Researcher: This site on coatomer subunit zeta mixes oily helical surfaces with acidic and basic side chains, so a binder has to cover nonpolar patches while accommodating both kinds of charge.

The target is: MSGFHGTNDSCPLVKNILLLDSEGKRVAVKYYSDDWSTHAAKLSFEKLVFSKTSKTNARTEAEITLLDSNIIVYKFAQDLHFFVAGGEDENELVLSSVLQGFFDAVALLLRNNVEKMEALENLDLIFLCLDEMVDQGVVLETDPNVIAGKVAMQSTEASGSLSEQTLTQALATAREHLARSLLT

The starting design, a helical minibinder of 65 residues, is: SIYKPIRLIFAPSLRIINKKIMAAKSQEELEKIKKEFIEPLLEFGLAYFGEEAADEISALENLIN

Co-folded model of the target and the binder:
């Protein structure tokens, strides 16, 4: 598995995972493919995906569509729109499993209050969740209970040590560490 | 790997910064948050994660900009 990062010969690959609000604005996004090499290209794709999907009824069951040679599976809850994209030749069942795992893990982490304000208050949990699920496009885990459990453990370790004062110190320390790395 | 310890700083920083943004009462306070926290976090993230860091911070930047 470790040797397959960035290769699409036999592993299922995710191109991106998007969490957009009810206006199509990004809440949390991860891109794993170089199909989108600029910020403008990413925003353009997000706008197109939202435009194509926003009026469909993806609240009871996930939906699937094609956009620019990508398979996009998606689901809505309250004011959040969840998207997983892969290439048009990708396994739709795998993409659907990633979507369902992400949706259910987020629901667990947000205590079923799946809405924009709660997501923004817990962006740390959402990005840790994405990192447990996918690494450079390769699917690692889709079981939402496993994902949420690992995220809660990591979050407890990180959150227990970081405060506003600690953040200021951590960033200053990191800047010093980075400056030393550049001088060597 | 160095990625995981760096992630444990970067991710909680998003939570703390969002909390500061939501408590801010003026554009001046938002600019202060941008300069003191968002820009240094982005600089840190770009050095270790690349453009992935910009994507992760962007929702918070949109709340200010």
């Amino acid at each position: 598995m470790s040797g397959f990062h960035g290769t699409n010969d036999s592993c299922p690959l995710v191109k991106n995972i998007l969490l957009l609000d009810s206006e199509g604005k990004r809440v949390a996004v991860k891109y794993y493919s170089d199909d989108w090499s600029t910020h403008a290209a990413k925003l353009s794709f997000e706008k197109l995906v939202f435009s194509k999907t926003s009026k469909t009824n993806a609240r009871t069951e996930a939906e699937i569509t094609l956009l620019d040679s990508n398979i996009i599976v998606y689901k809505f809850a309250q004011d959040l729109h969840f998207f997983v994209a892969g290439g048009e030749d990708e396994n739709e069942l795998v993409l659907s499993s990633v979507l369902q795992g992400f949706f259910d893990a987020v629901a667990l982490l947000l205590r079923n209050n799946v809405e924009k304000m709660e997501a923004l208050e817990n962006l740390d949990l959402i990005f840790l969740c994405l990192d447990e699920m996918v690494d450079q496009g390769v699917v690692l885990e889709t079981d939402p209970n496993v994902i949420a459990g690992k995220v809660a453990m990591q979050s407890t370790e990180a959150s227990g040590s970081l405060s506003e004062q600690t953040l200021t110190q951590a960033l200053a320390t990191a800047r010093e560490h980075l400056a030393r790395s550049l001088l060597t | 790997s160095i990625y995981k310890p760096i992630r444990l700083i970067f991710a909680p920083s998003l939570r703390i910064i969002n909390k500061k943004i939501m408590a801010a009462k003026s554009q001046e306070e938002l600019e202060k948050i941008k300069k003191e926290f968002i820009e240094p976090l982005l600089e840190f993230g770009l050095a270790y994660f690349g453009e992935e860091a910009a994507d992760e911070i962007s929702a918070l930047e949109n709340l200010i900009n």

Modeller: All the structures, and every verdict on whether binding rises, falls or holds, are computed rather than measured.

Researcher: The first trial is R7->K, in the binder's first helix. Briefly, what happens to predicted binding?

Modeller: It is badly impaired. Lysine keeps the salt bridge to the target's D131 but loses arginine's packing against target L128. Binder R15 also loses its hydrogen bond to target N122. Positive charge alone seems insufficient here, and the start remains the working design.

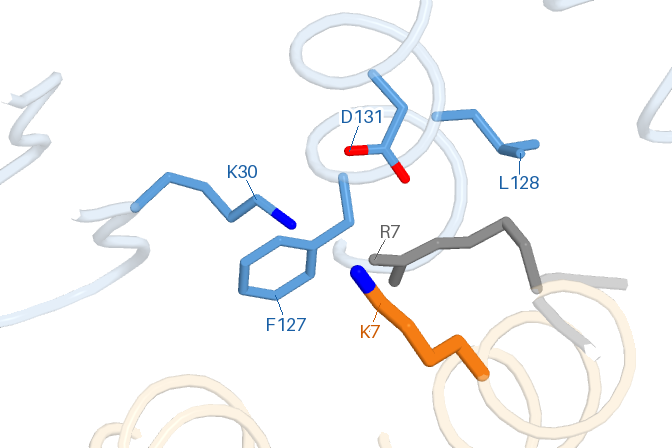
R7->K, with the old side chain gray, the new one orange, and target K30, F127, L128 and D131 blue. These views use one predicted model apiece and draw its polar contacts as dashes; the text goes by what most predictions agree on, which may be fewer bonds.

Researcher: Does P40->E, in the second helix, push predicted affinity up or down?

Modeller: Far down. Proline rests against the target's L171, and a charge may be unwelcome beside that leucine. The variant has no reliable pose to confirm this.

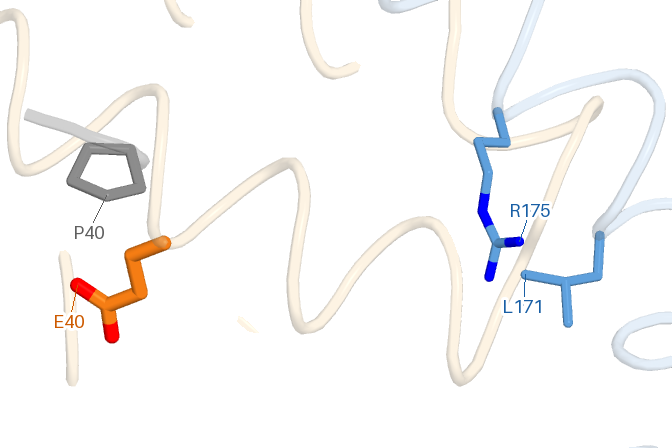
P40->E beside target L171 and R175.

Researcher: Say whether I17->E, in the first helix, raises modelled binding.

Modeller: It doesn't; it lowers it sharply. Isoleucine only grazes the target's L167, and glutamate finds no lasting partner. The binder shifts, gaining some contacts while its A11 and L14 lose target L128 and F127, respectively. Perhaps isoleucine supports the binder's own fold.

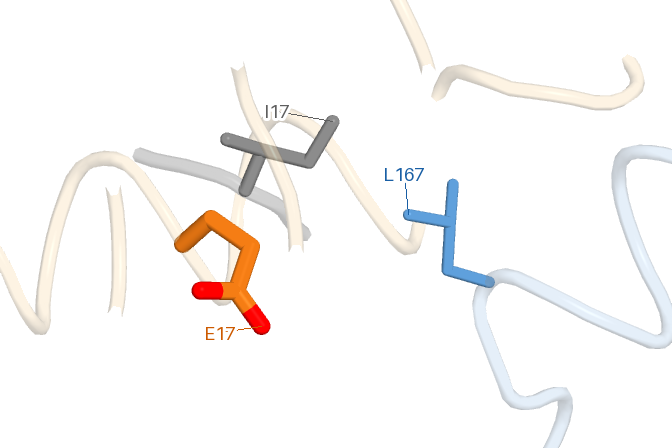
I17->E near target L167.

Researcher: Is R15->I, in the same helix, expected to weaken binding?

Modeller: Yes, greatly. Arginine forms a salt bridge with the target's D124 and a hydrogen bond with its N122. An isoleucine side chain can do neither, which probably explains the loss, though the variant's placement is uncertain.

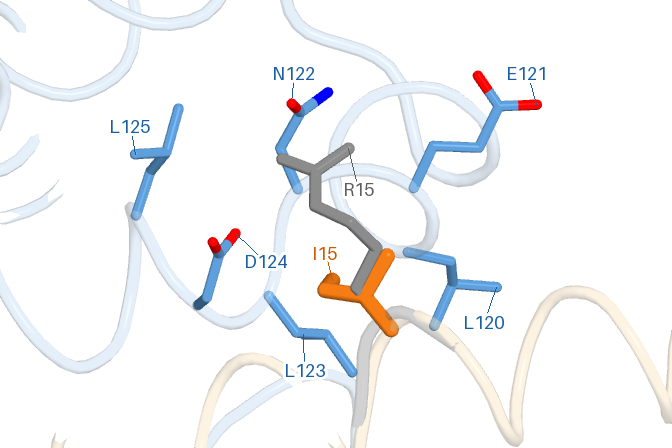
R15->I with target E121, N122 and D124.

Researcher: Hypothetically, would K4->T/A59->L, in the first and third helices, make binding worse or better?

Modeller: Much worse, by prediction. Binder K4 lies against target Q154, and binder A59 against target V27. Threonine may be too short or leucine too bulky, but there is no dependable pose, and neither mutation is tested alone.

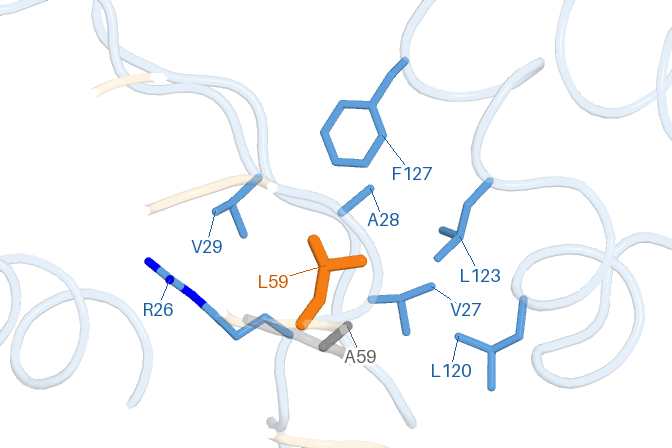
A59->L with target V27, L120, L123 and F127.

Researcher: Briefly, P12->Q in the first helix and predicted binding?

Modeller: It improves, and this becomes the working design. Both residues touch the target's L162, while binder R15 loses its hydrogen bond to target N122 and binder L63 leaves target L120. The contacts don't explain the gain. Glutamine may steady the helix by supplying the backbone NH that proline lacks.

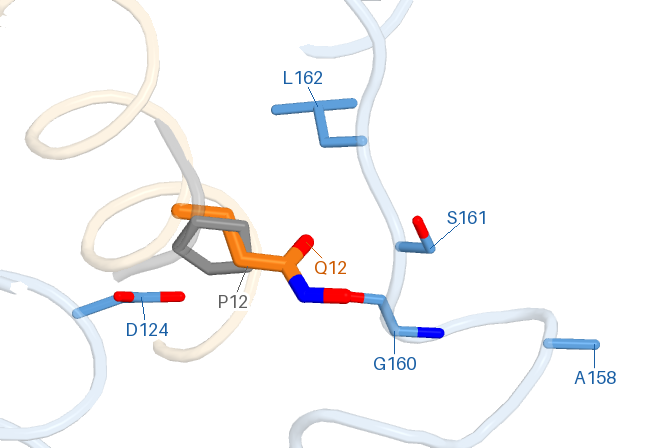
P12->Q with target D124, A158 and L162.

Researcher: I'd welcome your opinion on whether L8->W/E56->Q, in the first and third helices, moves computed affinity up or down.

Modeller: Down, a long way. Binder position 8 trades the target's L128 for its S155, A158 and S159. Binder Q56 still meets target F127 but lacks the salt bridge to target K30. New hydrogen bonds elsewhere don't rescue the pair, and either mutation could be responsible.

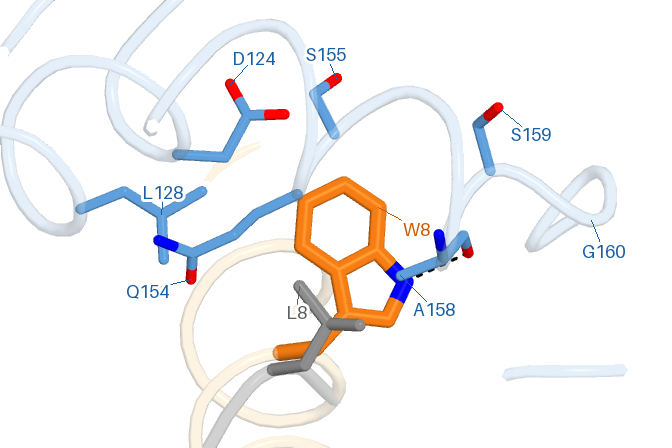
L8->W with target L128, S155, A158 and S159.

Researcher: Say whether L60->R, in the third helix, raises predicted binding.

Modeller: It doesn't; binding falls steeply. Leucine sits against the target's L123, where burying a charge would presumably be costly. The arginine variant cannot be placed with confidence.

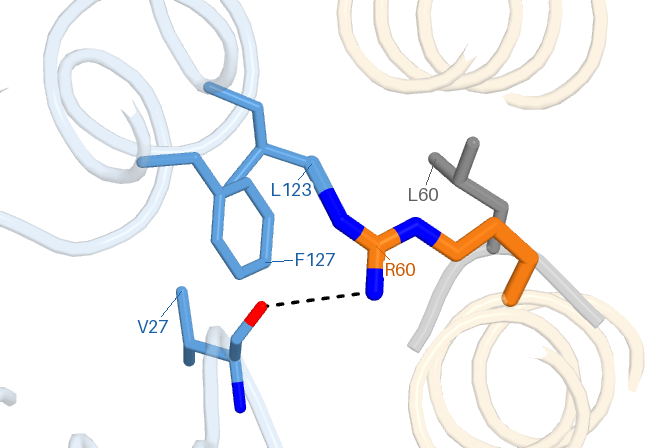
L60->R with target V27, L123 and F127.

Researcher: Does D55->M, also in the third helix, weaken modelled binding?

Modeller: Yes, severely. Aspartate pairs with the target's R26 and K42. Methionine touches both, and target Y31 too, but forms no salt bridges. This basic patch appears to need an opposite charge more than extra packing.

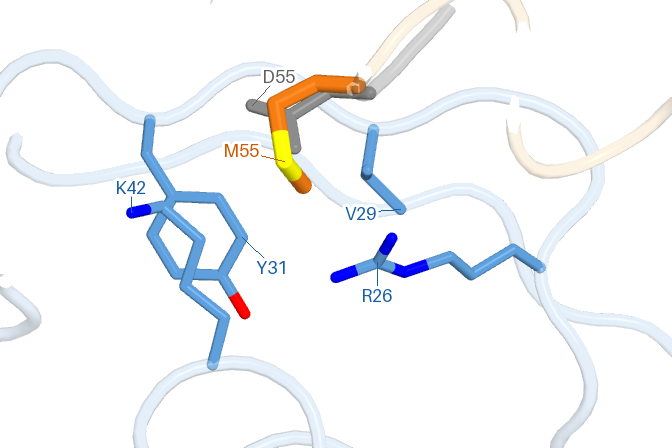
D55->M with target R26, Y31 and K42.

Researcher: Would E56->V, next door, make the binder worse or better?

Modeller: Far worse in the prediction. Valine keeps contact with the target's F127 but gives up the salt bridge to its K30. Glutamine lost that same bridge, and this single mutation strengthens the case that the charge matters.

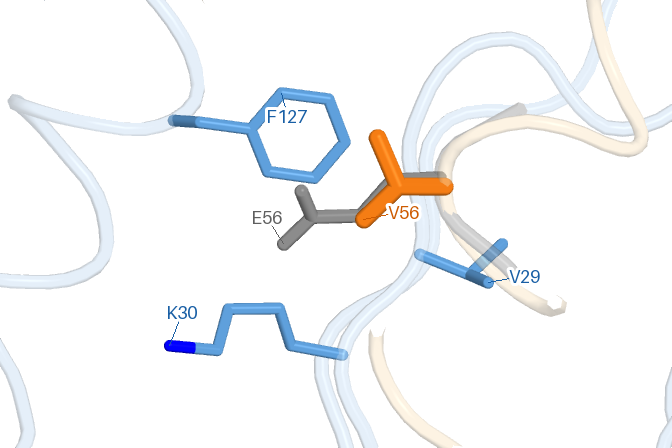
E56->V with target V29, K30 and F127.

Researcher: Briefly, what does R7->D, back in the first helix, do to computed binding?

Modeller: It impairs it heavily, leaving no trustworthy pose. Aspartate might seem suited to the target's nearby K30, but it would replace attraction to target D131 with repulsion. Together with the lysine trial, this suggests that arginine's charge and shape both count.

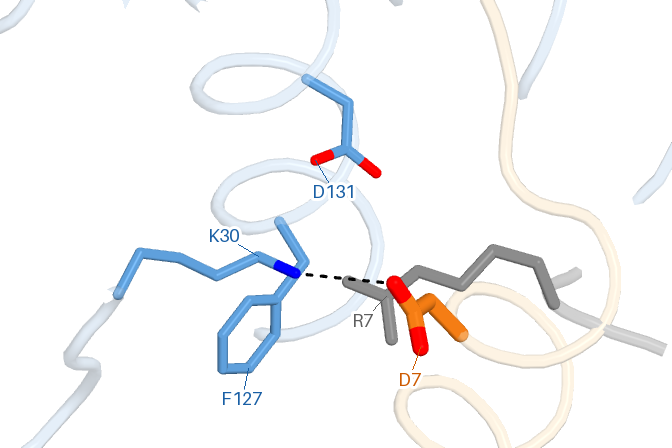
R7->D with target K30, F127 and D131.

Researcher: Does I16->L/A47->E, in the first and second helices, push predicted affinity up or down?

Modeller: Up, and both mutations join the working design. Binder position 16 lets go of target L162, S163, E164 and L167. Position 47 exchanges packing against target L178 for a salt bridge with target R175. Binder Y3 and I6 now cover that L178, and binder F44 reaches target L171. The bridge is a plausible contributor, but neither mutation can be credited separately.

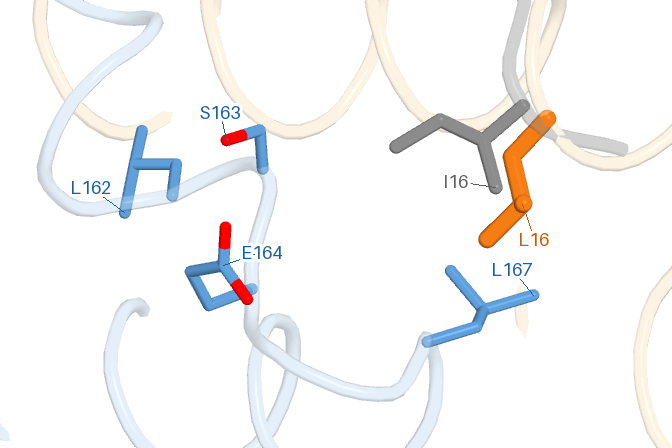
I16->L with target L162, S163, E164 and L167.

Researcher: Say whether L41->S/D55->R, in the second and third helices, raises expected binding.

Modeller: It doesn't; it lowers it drastically, and the pose is unresolved. Serine removes a hydrophobic partner for the target's L171, while arginine brings positive charge toward its R26 and K42. Either could hurt, though the methionine trial already points to the value of binder D55.

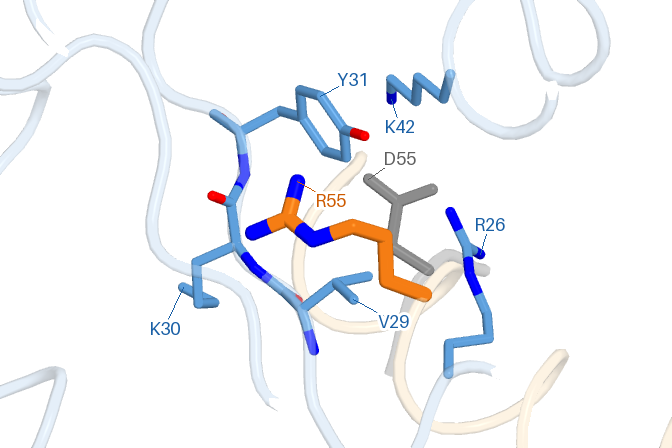
D55->R, laid onto the earlier design's pose, with target R26, K30 and K42.

Researcher: Does F44->I, in the second helix, weaken predicted binding?

Modeller: Yes, it does. Both side chains meet the target's L171, A174 and R175. Despite gains elsewhere, binder Y3 and I6 lose target L178, and binder L14 loses target L123. The aromatic ring may hold the surrounding interface in a better arrangement.

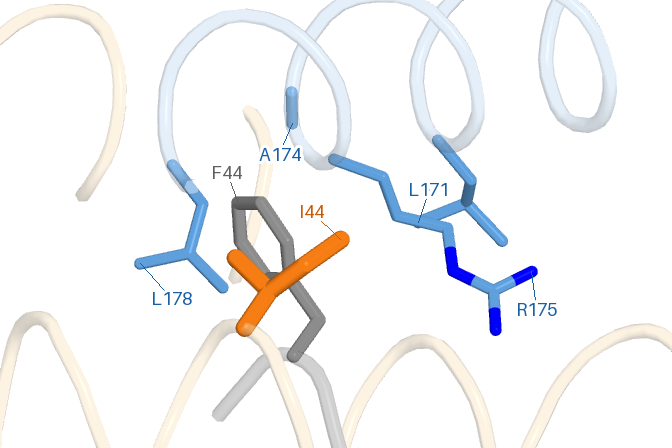
F44->I with target L171, A174, R175 and L178.

Researcher: Hypothetically, would L16->V, in the first helix, make binding worse or better?

Modeller: Neither, it seems, in the prediction. Leucine has no consistent target partner at this stage, and valine only brushes the target's E164, so little is exchanged. The working design keeps leucine.

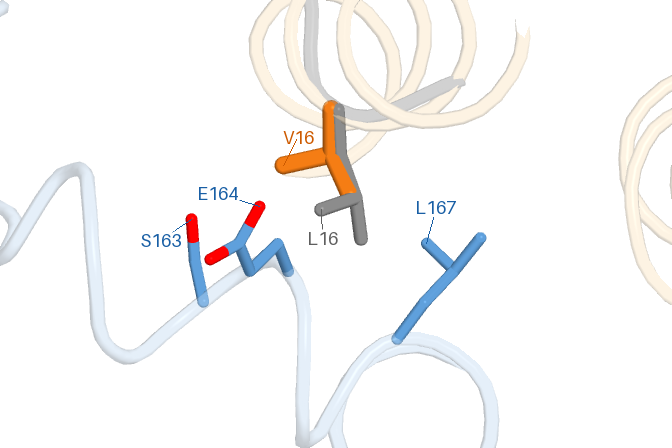
L16->V with target S163, E164 and L167.

Researcher: Briefly, A11->L in that helix and modelled binding?

Modeller: It improves, so the mutation is carried forward. Leucine keeps alanine's contacts with the target's D124 and L128 and extends to its F127, probably filling spare hydrophobic space. Binder K4 and R15 gain hydrogen bonds to target Q154 and N122, respectively, although binder N18 loses its bond to the backbone of target L120.

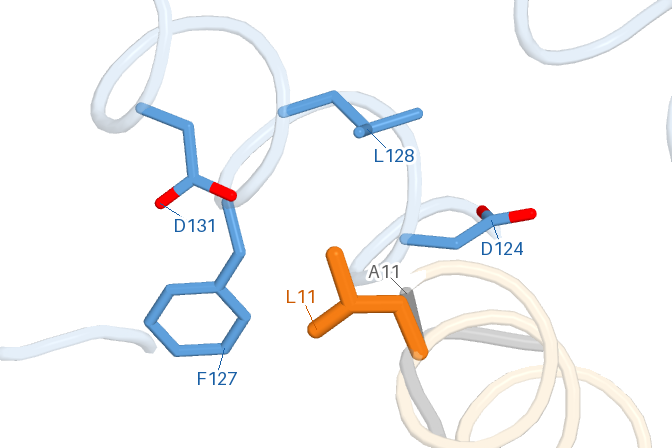
A11->L with target D124, F127 and L128.

Researcher: Which way does its neighbour, Q12->L, move predicted affinity?

Modeller: Neither direction, it seems. Leucine retains the target's L162 but loses its A158, and nearby packing reshuffles. That fits the idea that removing proline matters more than adding glutamine's amide. Glutamine stays.

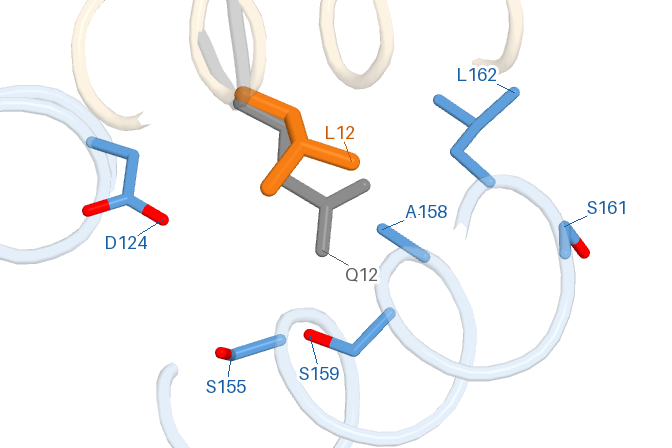
Q12->L with target D124, A158 and L162.

Researcher: Which design comes out best overall?

Modeller: The one carrying A11->L/P12->Q/I16->L/A47->E. It is predicted to bind far better than the start, with a confidently modelled interface.

Its sequence is: SIYKPIRLIFLQSLRLINKKIMAAKSQEELEKIKKEFIEPLLEFGLEYFGEEAADEISALENLIN

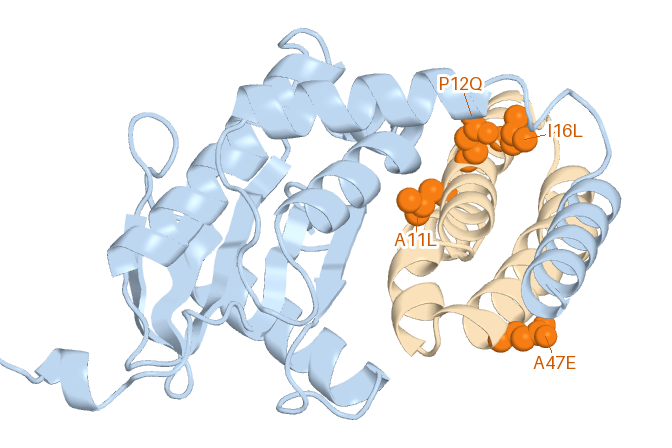
The final complex, with the target pale blue, the binder pale orange, and side chains that differ from the start as orange spheres.

Researcher: What does this target want from a binder?

Modeller: The predictions favor matched charges around hydrophobic packing. Binder positions 7 and 15 suit arginine, facing target D131 and D124. Binder positions 55 and 56 suit acids, the first facing target R26 and K42, the second target K30. Binder E47 pairs with target R175, though its benefit is seen only together with L16.

For packing, they favor leucine at binder position 11 against target F127 and L128, leucine at 60 against target L123, and phenylalanine at 44 against the target helix bearing L171. At binder position 12, glutamine beats proline and leucine does about as well as glutamine, while position 16 accepts leucine or valine. They disfavor removing or reversing the paired charges, substituting lysine for binder R7, and placing glutamate at binder positions 17 or 40 or arginine at 60.